Mutating a nanobody against an exonuclease

The target is an exonuclease, with this sequence: MSIHALPLSDAVILDTETTGLDSSARIVEISLIDAESGLTLYSGLVNPMIQIPAEATAIHGITNEDVADKPTFDVVWNEIKDFLFEQHVIVYNFDYDYRLIKQSLSDFDYPLANLIHFFGGGLCAMAWYAEFYGDWNDYHECYKWQRLTAACAQQNIDVSDLTAHRALADCEMTRRLIHAVNAKIKG

The starting nanobody has this sequence: EVQLQASGGGLVQPGGSLRLSCAASGITVSDFTMSWYRQAPGKQREVVATILRNGAAAYQDSVEGRFTISRDMAKNTVYLQMNSLKPEDTAVYFCNARSSRGGPQEYWGQGTQVTVSS

Co-folded model of the target and the binder:
Amino acid sequence: MSIHALPLSDAVILDTETTGLDSSARIVEISLIDAESGLTLYSGLVNPMIQIPAEATAIHGITNEDVADKPTFDVVWNEIKDFLFEQHVIVYNFDYDYRLIKQSLSDFDYPLANLIHFFGGGLCAMAWYAEFYGDWNDYHECYKWQRLTAACAQQNIDVSDLTAHRALADCEMTRRLIHAVNAKIKG
Amino acid sequence: EVQLQASGGGLVQPGGSLRLSCAASGITVSDFTMSWYRQAPGKQREVVATILRNGAAAYQDSVEGRFTISRDMAKNTVYLQMNSLKPEDTAVYFCNARSSRGGPQEYWGQGTQVTVSS
Repeated sequence: MSIHALPLSDAVILDTETTGLDSSARIVEISLIDAESGLTLYSGLVNPMIQIPAEATAIHGITNEDVADKPTFDVVWNEIKDFLFEQHVIVYNFDYDYRLIKQSLSDFDYPLANLIHFFGGGLCAMAWYAEFYGDWNDYHECYKWQRLTAACAQQNIDVSDLTAHRALADCEMTRRLIHAVNAKIKG
Repeated sequence: EVQLQASGGGLVQPGGSLRLSCAASGITVSDFTMSWYRQAPGKQREVVATILRNGAAAYQDSVEGRFTISRDMAKNTVYLQMNSLKPEDTAVYFCNARSSRGGPQEYWGQGTQVTVSS
């Protein structure tokens, strides 16, 4: 067996929705679930303190009106950090969400070096699944990444009860994917 | 040997309260993620509350605001305080301990029956 199951104990699945993809982007939604049980640890909207572009709203459905009265990310961080401490933090595309967390905290005199205590051992479910799926790209010398919805379809995972591109739903899709693939690795 | 002894169930009227206890031996509760699950007849077992090793707690939506999970380190015991009980809370309640340290570890207690009936 060349690939190992992802941990489900002491593990949290995290996902975000954002204003965009570049260095000016900010988080507008964040959700955390327990990887084993699926219990919601936190789910909420975030006031990004900038306008949400229409193209971002077209993807996740979150508007400026939805976030206007919501807490800023420094407040949200103080509510969620204890759920991340000493946990395996699993993200579908870890580097992206980690970068967005850093960007969103950069507006507040938060010591970003401290984030290593929460994310230093983080796990990327997208990279893990790409290796499991095994679609090698000779040109880039890596396994081809699979979008979350494609990965779920490839593993025959029913997600018809979930709305893609919302943080809580995407967390649960990631959880179902991990459980399904772990079961195949073990047996 | 690890044992999780759940107790404190019973028959209560709607709106009543119960406190469930999960006394642990063979483990220290603060080294584990501790959870309460419940299973109603004909239904799948579901998580109702979890307390992490650092004390952070979370709840299923249907019980948030009514149930409280807590620990007593001196007694090595986890509690579930259940207030404002409803007939839909009727189930067998199970204590669960999980850890990834030294490889995956999971332990289940025996269930304790909670019945909410007028």

All structures and outcomes here are computed rather than measured, so read every effect on binding as a prediction.

Round 1 applies R53E/A58F/R101A to the starting nanobody, and the variant ranks far worse. The binder's Arg53, in CDR2, had formed a salt bridge with target Asp10 and a hydrogen bond to the backbone of target Glu86. Glutamate probably meets repulsion there. Phenylalanine may also crowd target Leu41, where Ala58 rested, whereas Arg101 was peripheral. The variant has no reliable binding pose, so these explanations are inferences.

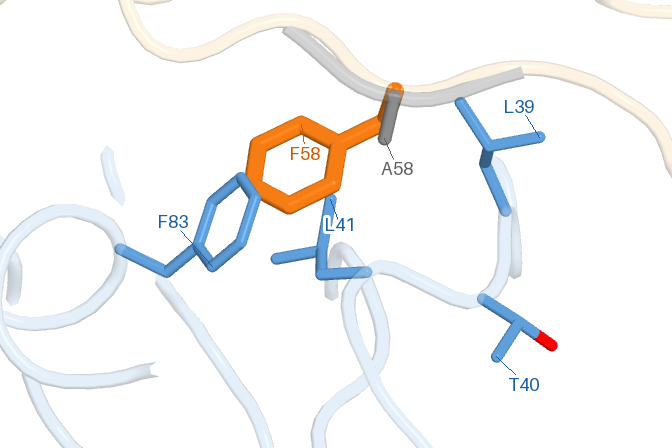
A58F overlaid on the earlier pose, with the old side chain gray, the new one orange, and target Leu39, Leu41 and Phe83 blue. Dashes in these pictures mark polar contacts in a single prediction; the description keeps to bonds found in a majority of the models.

In round 2, T50Y/A57I/A58L comes out far behind the start in the prediction. In CDR2, Thr50 and Ala57 had only grazed target Leu39 and Phe83, respectively, while Ala58 lay against target Leu41. The added bulk may not fit this hydrophobic patch, though no dependable complex is available to confirm it.

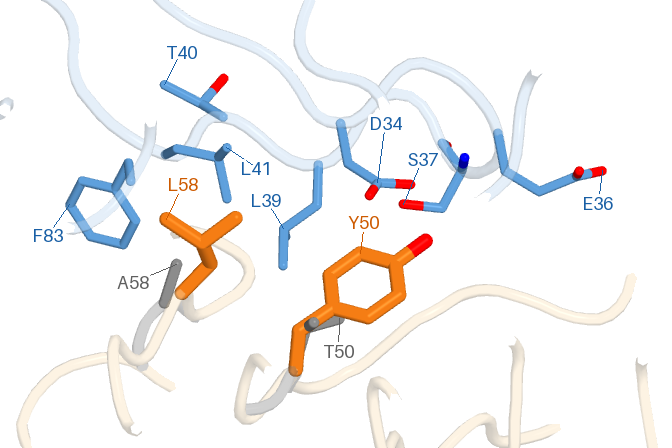
A58L and T50Y overlaid on the earlier pose, near target Leu39, Leu41 and Phe83.

Round 3 tries T28E/L52K/A57T, and predicted binding is greatly reduced. Thr28 in CDR1 had no lasting contact and Ala57 very little, but Leu52 in CDR2 sat against target Phe83. The model no longer settles on a pose, plausibly because charged lysine is a poor substitute for leucine beside that nonpolar ring.

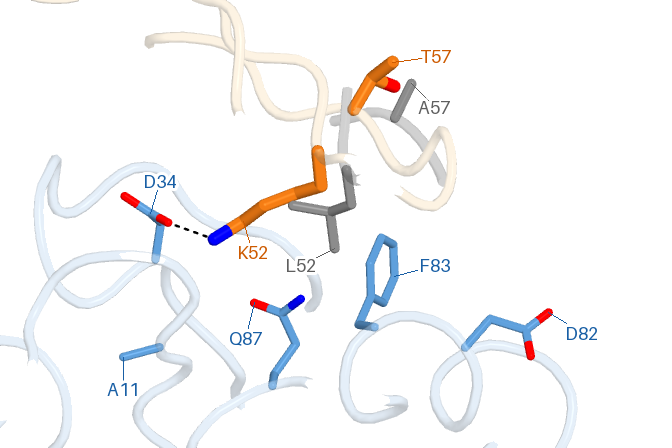
L52K and A57T with target Asp34, Asp82 and Phe83.

With L52R/A56I/S100T, round 4 is far inferior by the score. Leu52 and Ala56 had both leaned on target Phe83, Ala56 also on Asp82, and Ser100 in CDR3 had hydrogen-bonded to target Asp10. Either the new charge or the branched side chains could disturb these contacts, and the nanobody's placement becomes uncertain.

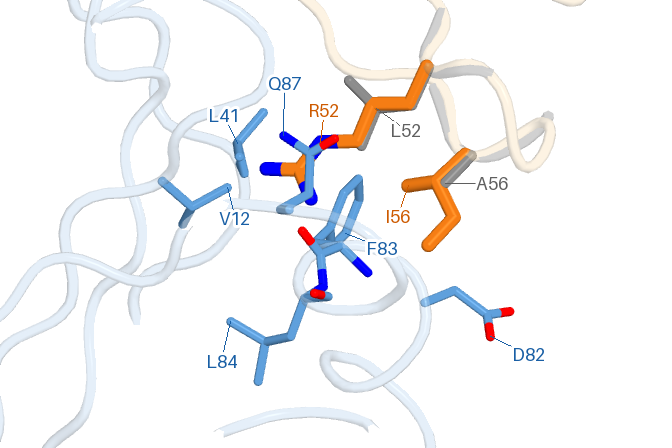
L52R and A56I superimposed on the earlier pose, beside target Leu41, Asp82 and Phe83.

Round 5, A58M/S99T/Q105T, ranks far worse than the start. Ser99 and Gln105 in CDR3 had only skimmed the target around Ser9, so suspicion falls on Ala58, which met target Leu41 directly. No trustworthy pose emerges, and even flexible methionine may be too large for that space.

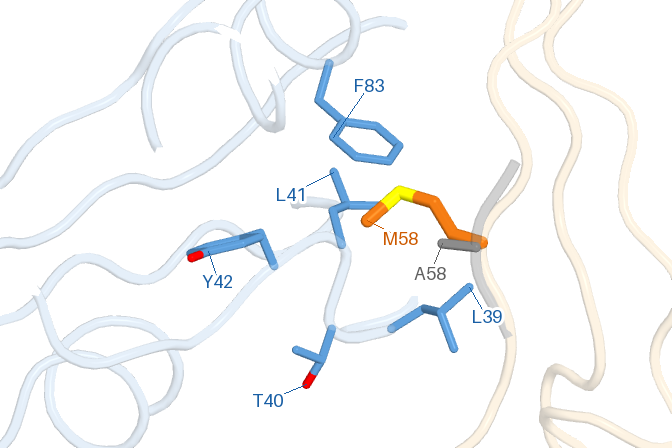
A58M superimposed on the earlier pose, beside target Leu39, Leu41 and Phe83.

Round 6 introduces L52F/Y59F, and the modelled interface deteriorates sharply. Tyr59 in CDR2 had lightly brushed target Leu39 and Thr40, and it loses only a hydroxyl. The likelier problem is fitting a rigid ring where Leu52 met target Phe83, although the variant gives no clear pose to inspect.

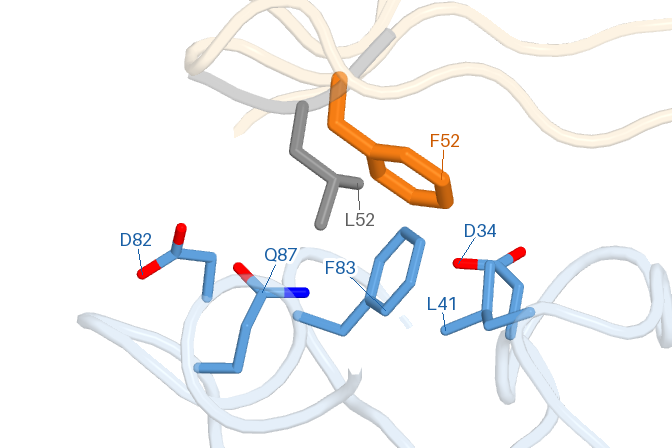
L52F with target Leu41, Asp82 and Phe83.

In round 7, R53Y/S99D comes out far behind in the prediction. Tyrosine cannot reproduce the salt bridge from Arg53 to target Asp10, and the binder's Asp99 brings a negative charge near that same acid. Either could explain why no convincing complex forms. The starting sequence is still the best design so far.

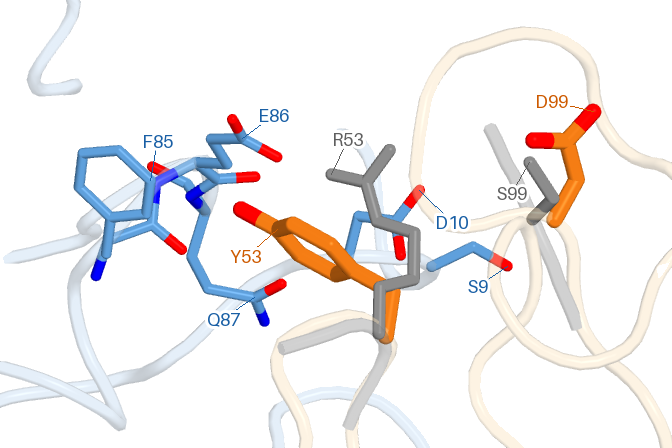
R53Y and S99D placed on the earlier pose, near target Ser9, Asp10 and Glu86.

Round 8 makes A57I/S100D, and predicted binding is greatly improved. Ser100 had rested on target Ser9 and Asp10 and hydrogen-bonded to Asp10. Asp100 keeps the bond from its own backbone to Asp10, reaches target Pro7, and adds hydrogen bonds to the backbone of Ser9 and Asp10. A carboxylate is a good acceptor for backbone NH groups, which may outweigh the nearby like charge of Asp10.

Ile57 only grazes target Leu41. Elsewhere in CDR2, Leu52 shifts from target Phe83 to Leu41, and Asn54 gains hydrogen bonds to the backbone of target Phe83 and Phe85. The contacts point toward Asp100, but the two mutations are not tested separately. Both are carried forward in the new best design so far.

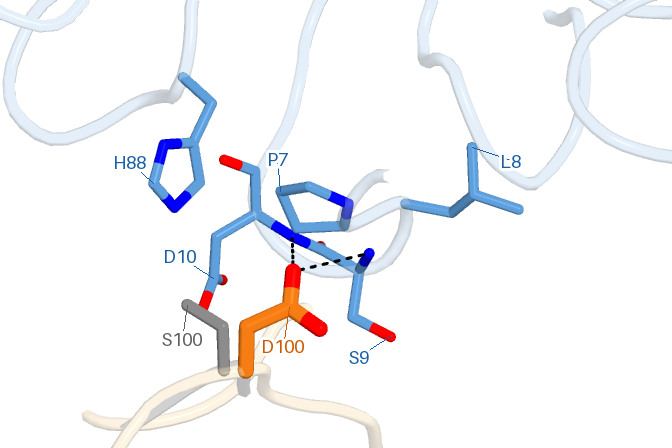
S100D with target Pro7, Ser9, Asp10 and His88.

Round 9 adds S99T/D100N to that design and ranks worse. Thr99 keeps the hydrogen bond that Ser99 now makes to target Asp10. Asn100 bonds to target His88 but gives up Pro7 and the bonds to the backbone of Ser9 and Asp10. The binder's Asn54 also loses its bond to target Phe83. Removing the like charge brings no net benefit here, perhaps because an amide is a weaker acceptor than a carboxylate.

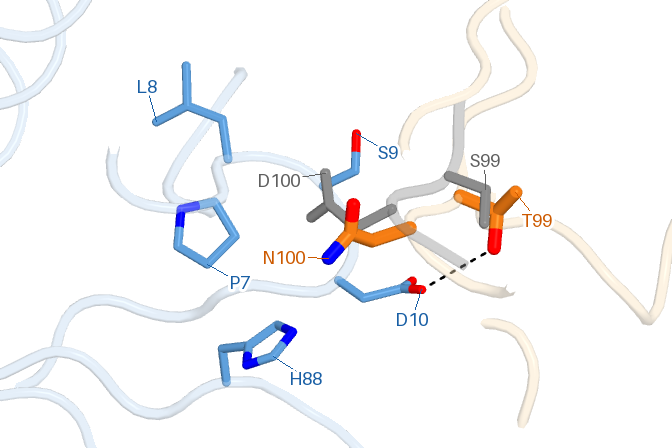
D100N and S99T with target Ser9, Asp10 and His88.

Round 10, L52I/Y59R/S99N, is far inferior by the score to the round 8 design. Ile52 sits on target Phe83 instead of Leu41, Arg59 stays marginal, and Asn99 loses the hydrogen bond to target Asp10. The effects spread: Arg53 loses a salt bridge it had acquired with target Glu86, Asn54 its bond to target Phe83, and Asp100 its packing against target Asp10. Both loops appear less well seated.

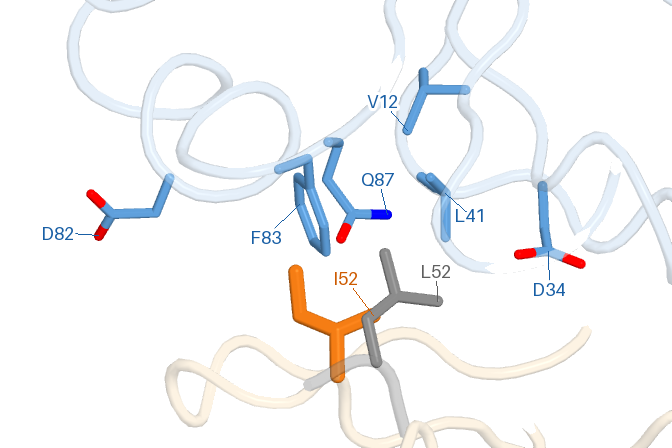
L52I with target Leu41, Asp82 and Phe83.

With N54M/D100Q in round 11, the modelled interface deteriorates severely. Asn54 had bonded to the backbone of target Asp82, Phe83 and Phe85, which methionine's side chain cannot do. Glutamine is neutral and longer than Asp100, so it may miss the target backbone at Ser9 and Asp10. The model cannot place this variant reliably.

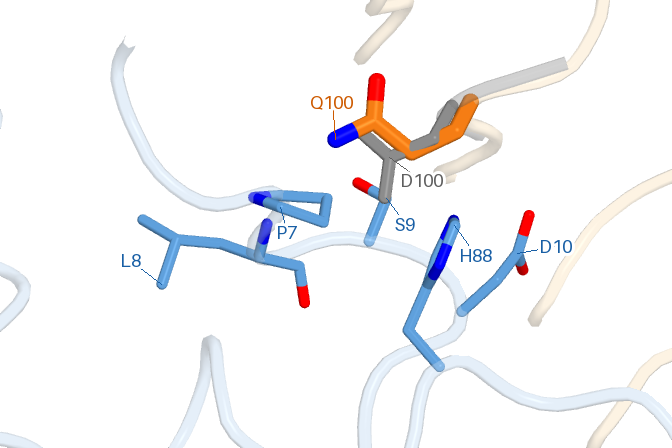
D100Q with target Pro7, Ser9, Asp10 and His88.

Round 12 tries N54S/S99T/G102Y and comes out ahead of the round 8 design in the prediction. Ser54 retains only the hydrogen bond to the backbone of target Asp82, Thr99 preserves the bond to target Asp10, and Tyr102 in CDR3, like the glycine before it, makes no persistent contact. Leu52 returns from target Leu41 to Phe83 and Ala56 settles against target Asp82, while Arg53 loses its packing against target Asp10 but keeps the salt bridge. These contacts do not clearly explain the gain. All three mutations are carried forward in the best design so far.

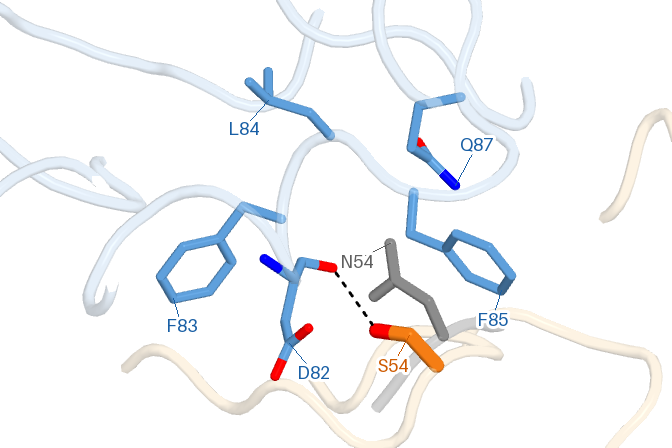
N54S with target Asp82, Phe83 and Phe85.

In round 13, R53Y/T99Q leaves predicted binding greatly reduced. Arg53 had formed salt bridges with target Asp10 and Glu86, and Thr99 had hydrogen-bonded to Asp10. Neutral tyrosine cannot balance those acids, and glutamine may be too long to keep threonine's bond. No well-defined pose remains.

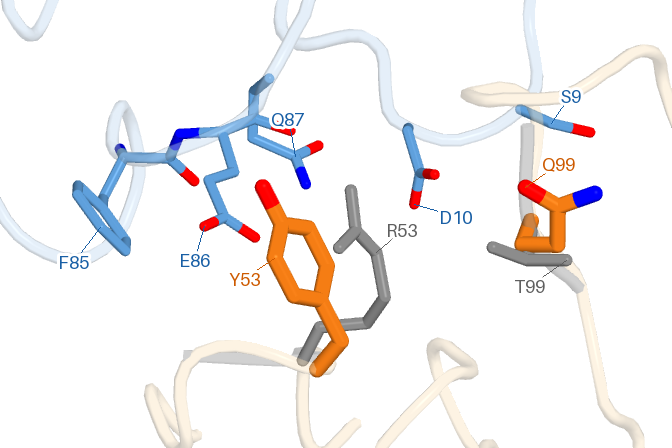
R53Y and T99Q placed on the earlier pose, near target Ser9, Asp10 and Glu86.

Round 14 tests L52W/R53K, which ranks far worse. Tryptophan may overfill the space Leu52 occupied beside target Phe83. Lysine keeps the positive charge but lacks the broad guanidinium group of Arg53, which had engaged target Asp10 and Glu86 together. With two mutations and no credible pose, neither can be blamed alone.

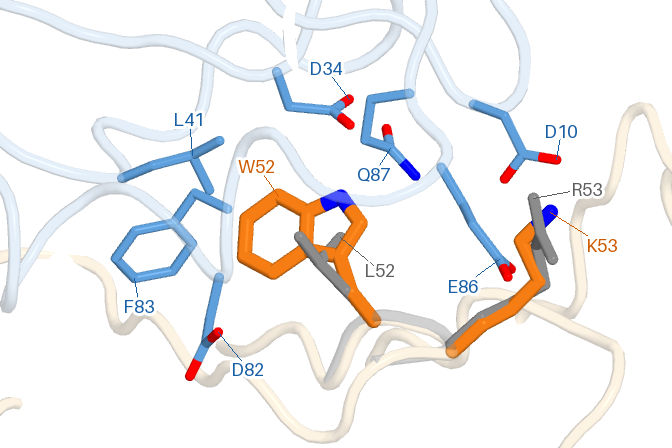
L52W and R53K overlaid on the earlier pose, with target Asp10, Phe83 and Glu86.

Round 15 brings A58E/D100T/R101S, and the result is far inferior by the score. Glutamate puts bulk and charge where Ala58 lay against the hydrophobic target residues Leu39 and Leu41. Threonine replaces Asp100, which in the best design so far rests on target Ser9 and Asp10 and hydrogen-bonds to His88. Arg101 hardly reached the target, so the other two mutations more likely account for the unresolved pose.

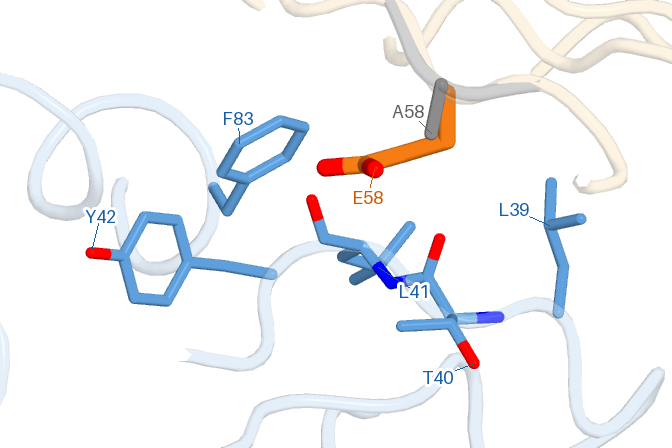
A58E overlaid on the earlier pose, with target Leu39, Leu41 and Phe83.

In round 16, S54I/D100S/Q105H comes out far behind in the prediction. Isoleucine lacks the hydroxyl that Ser54 offered to the backbone of target Asp82, and restoring Ser100 removes the carboxylate beside target His88. Gln105 was only at the fringe. The model finds no secure placement, possibly because both loops lose a polar anchor.

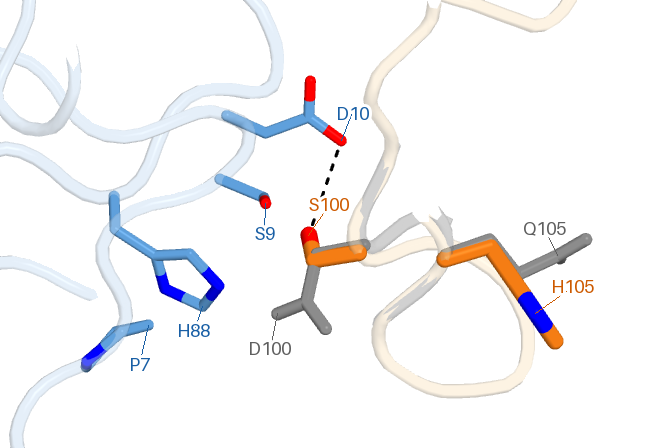
D100S and Q105H with target Pro7, Ser9, Asp10 and His88.

Round 17 makes I57A/D100R, and predicted binding is greatly reduced. Ile57 had only brushed target Phe83, whereas Asp100 fitted closely against target Ser9 and Asp10. Arginine might seem a natural partner for Asp10, but its long side chain donates hydrogen bonds at a site that appears to suit a short acceptor. The pose is uncertain, and the return to Ala57 may also contribute.

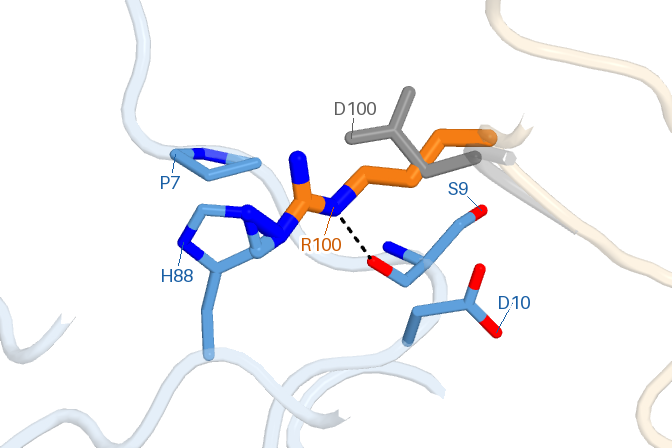
D100R with target Pro7, Ser9, Asp10 and His88.

The best design overall is that of round 12, carrying N54S/A57I/S99T/S100D/G102Y. It ranks far better than the start, and its interface is predicted with confidence.

Its sequence is: EVQLQASGGGLVQPGGSLRLSCAASGITVSDFTMSWYRQAPGKQREVVATILRSGAIAYQDSVEGRFTISRDMAKNTVYLQMNSLKPEDTAVYFCNARTDRYGPQEYWGQGTQVTVSS

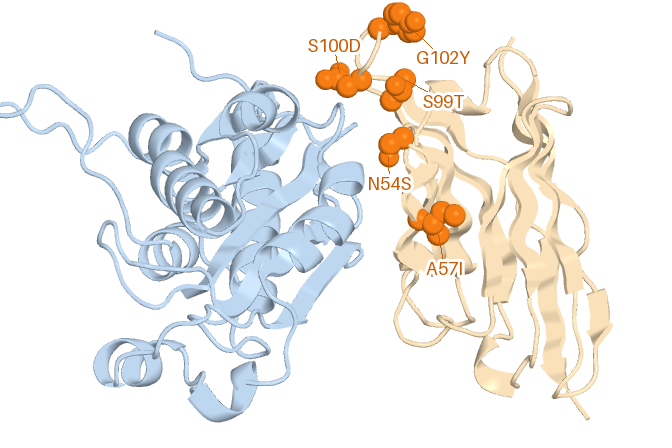
The whole final complex, with the target pale blue, the binder pale orange and the side chains that differ from the start as orange spheres.

Against this target, the predictions favor polar anchors around Asp10 next to a snug hydrophobic contact. On the binder, they favor Arg53 to bridge target Asp10 and Glu86, a small hydroxyl-bearing residue at position 99 to bond to Asp10, and Asp100 to lie along target Ser9 and Asp10 and bond to His88. Position 54 suits a small polar side chain, serine or asparagine, that can bond to the backbone of target Asp82.

For packing, the predictions favor the binder's Leu52 and Ala56 against target Phe83, and its Ala58 against target Leu39 and Leu41. Framework residues Tyr37 and Val47 cover target Ser37, with Val47 also on Leu39, and Arg98 in CDR3 rests on target Glu36. The binder's Ile57 and Tyr102 have no clear contact role.

The predictions disfavor replacing Arg53, enlarging Ala58, exchanging Leu52 for a charged, aromatic or beta-branched residue, making position 54 hydrophobic, and moving away from aspartate at position 100. Every variant combines mutations, so these preferences are inferred from recurring patterns rather than from single substitutions.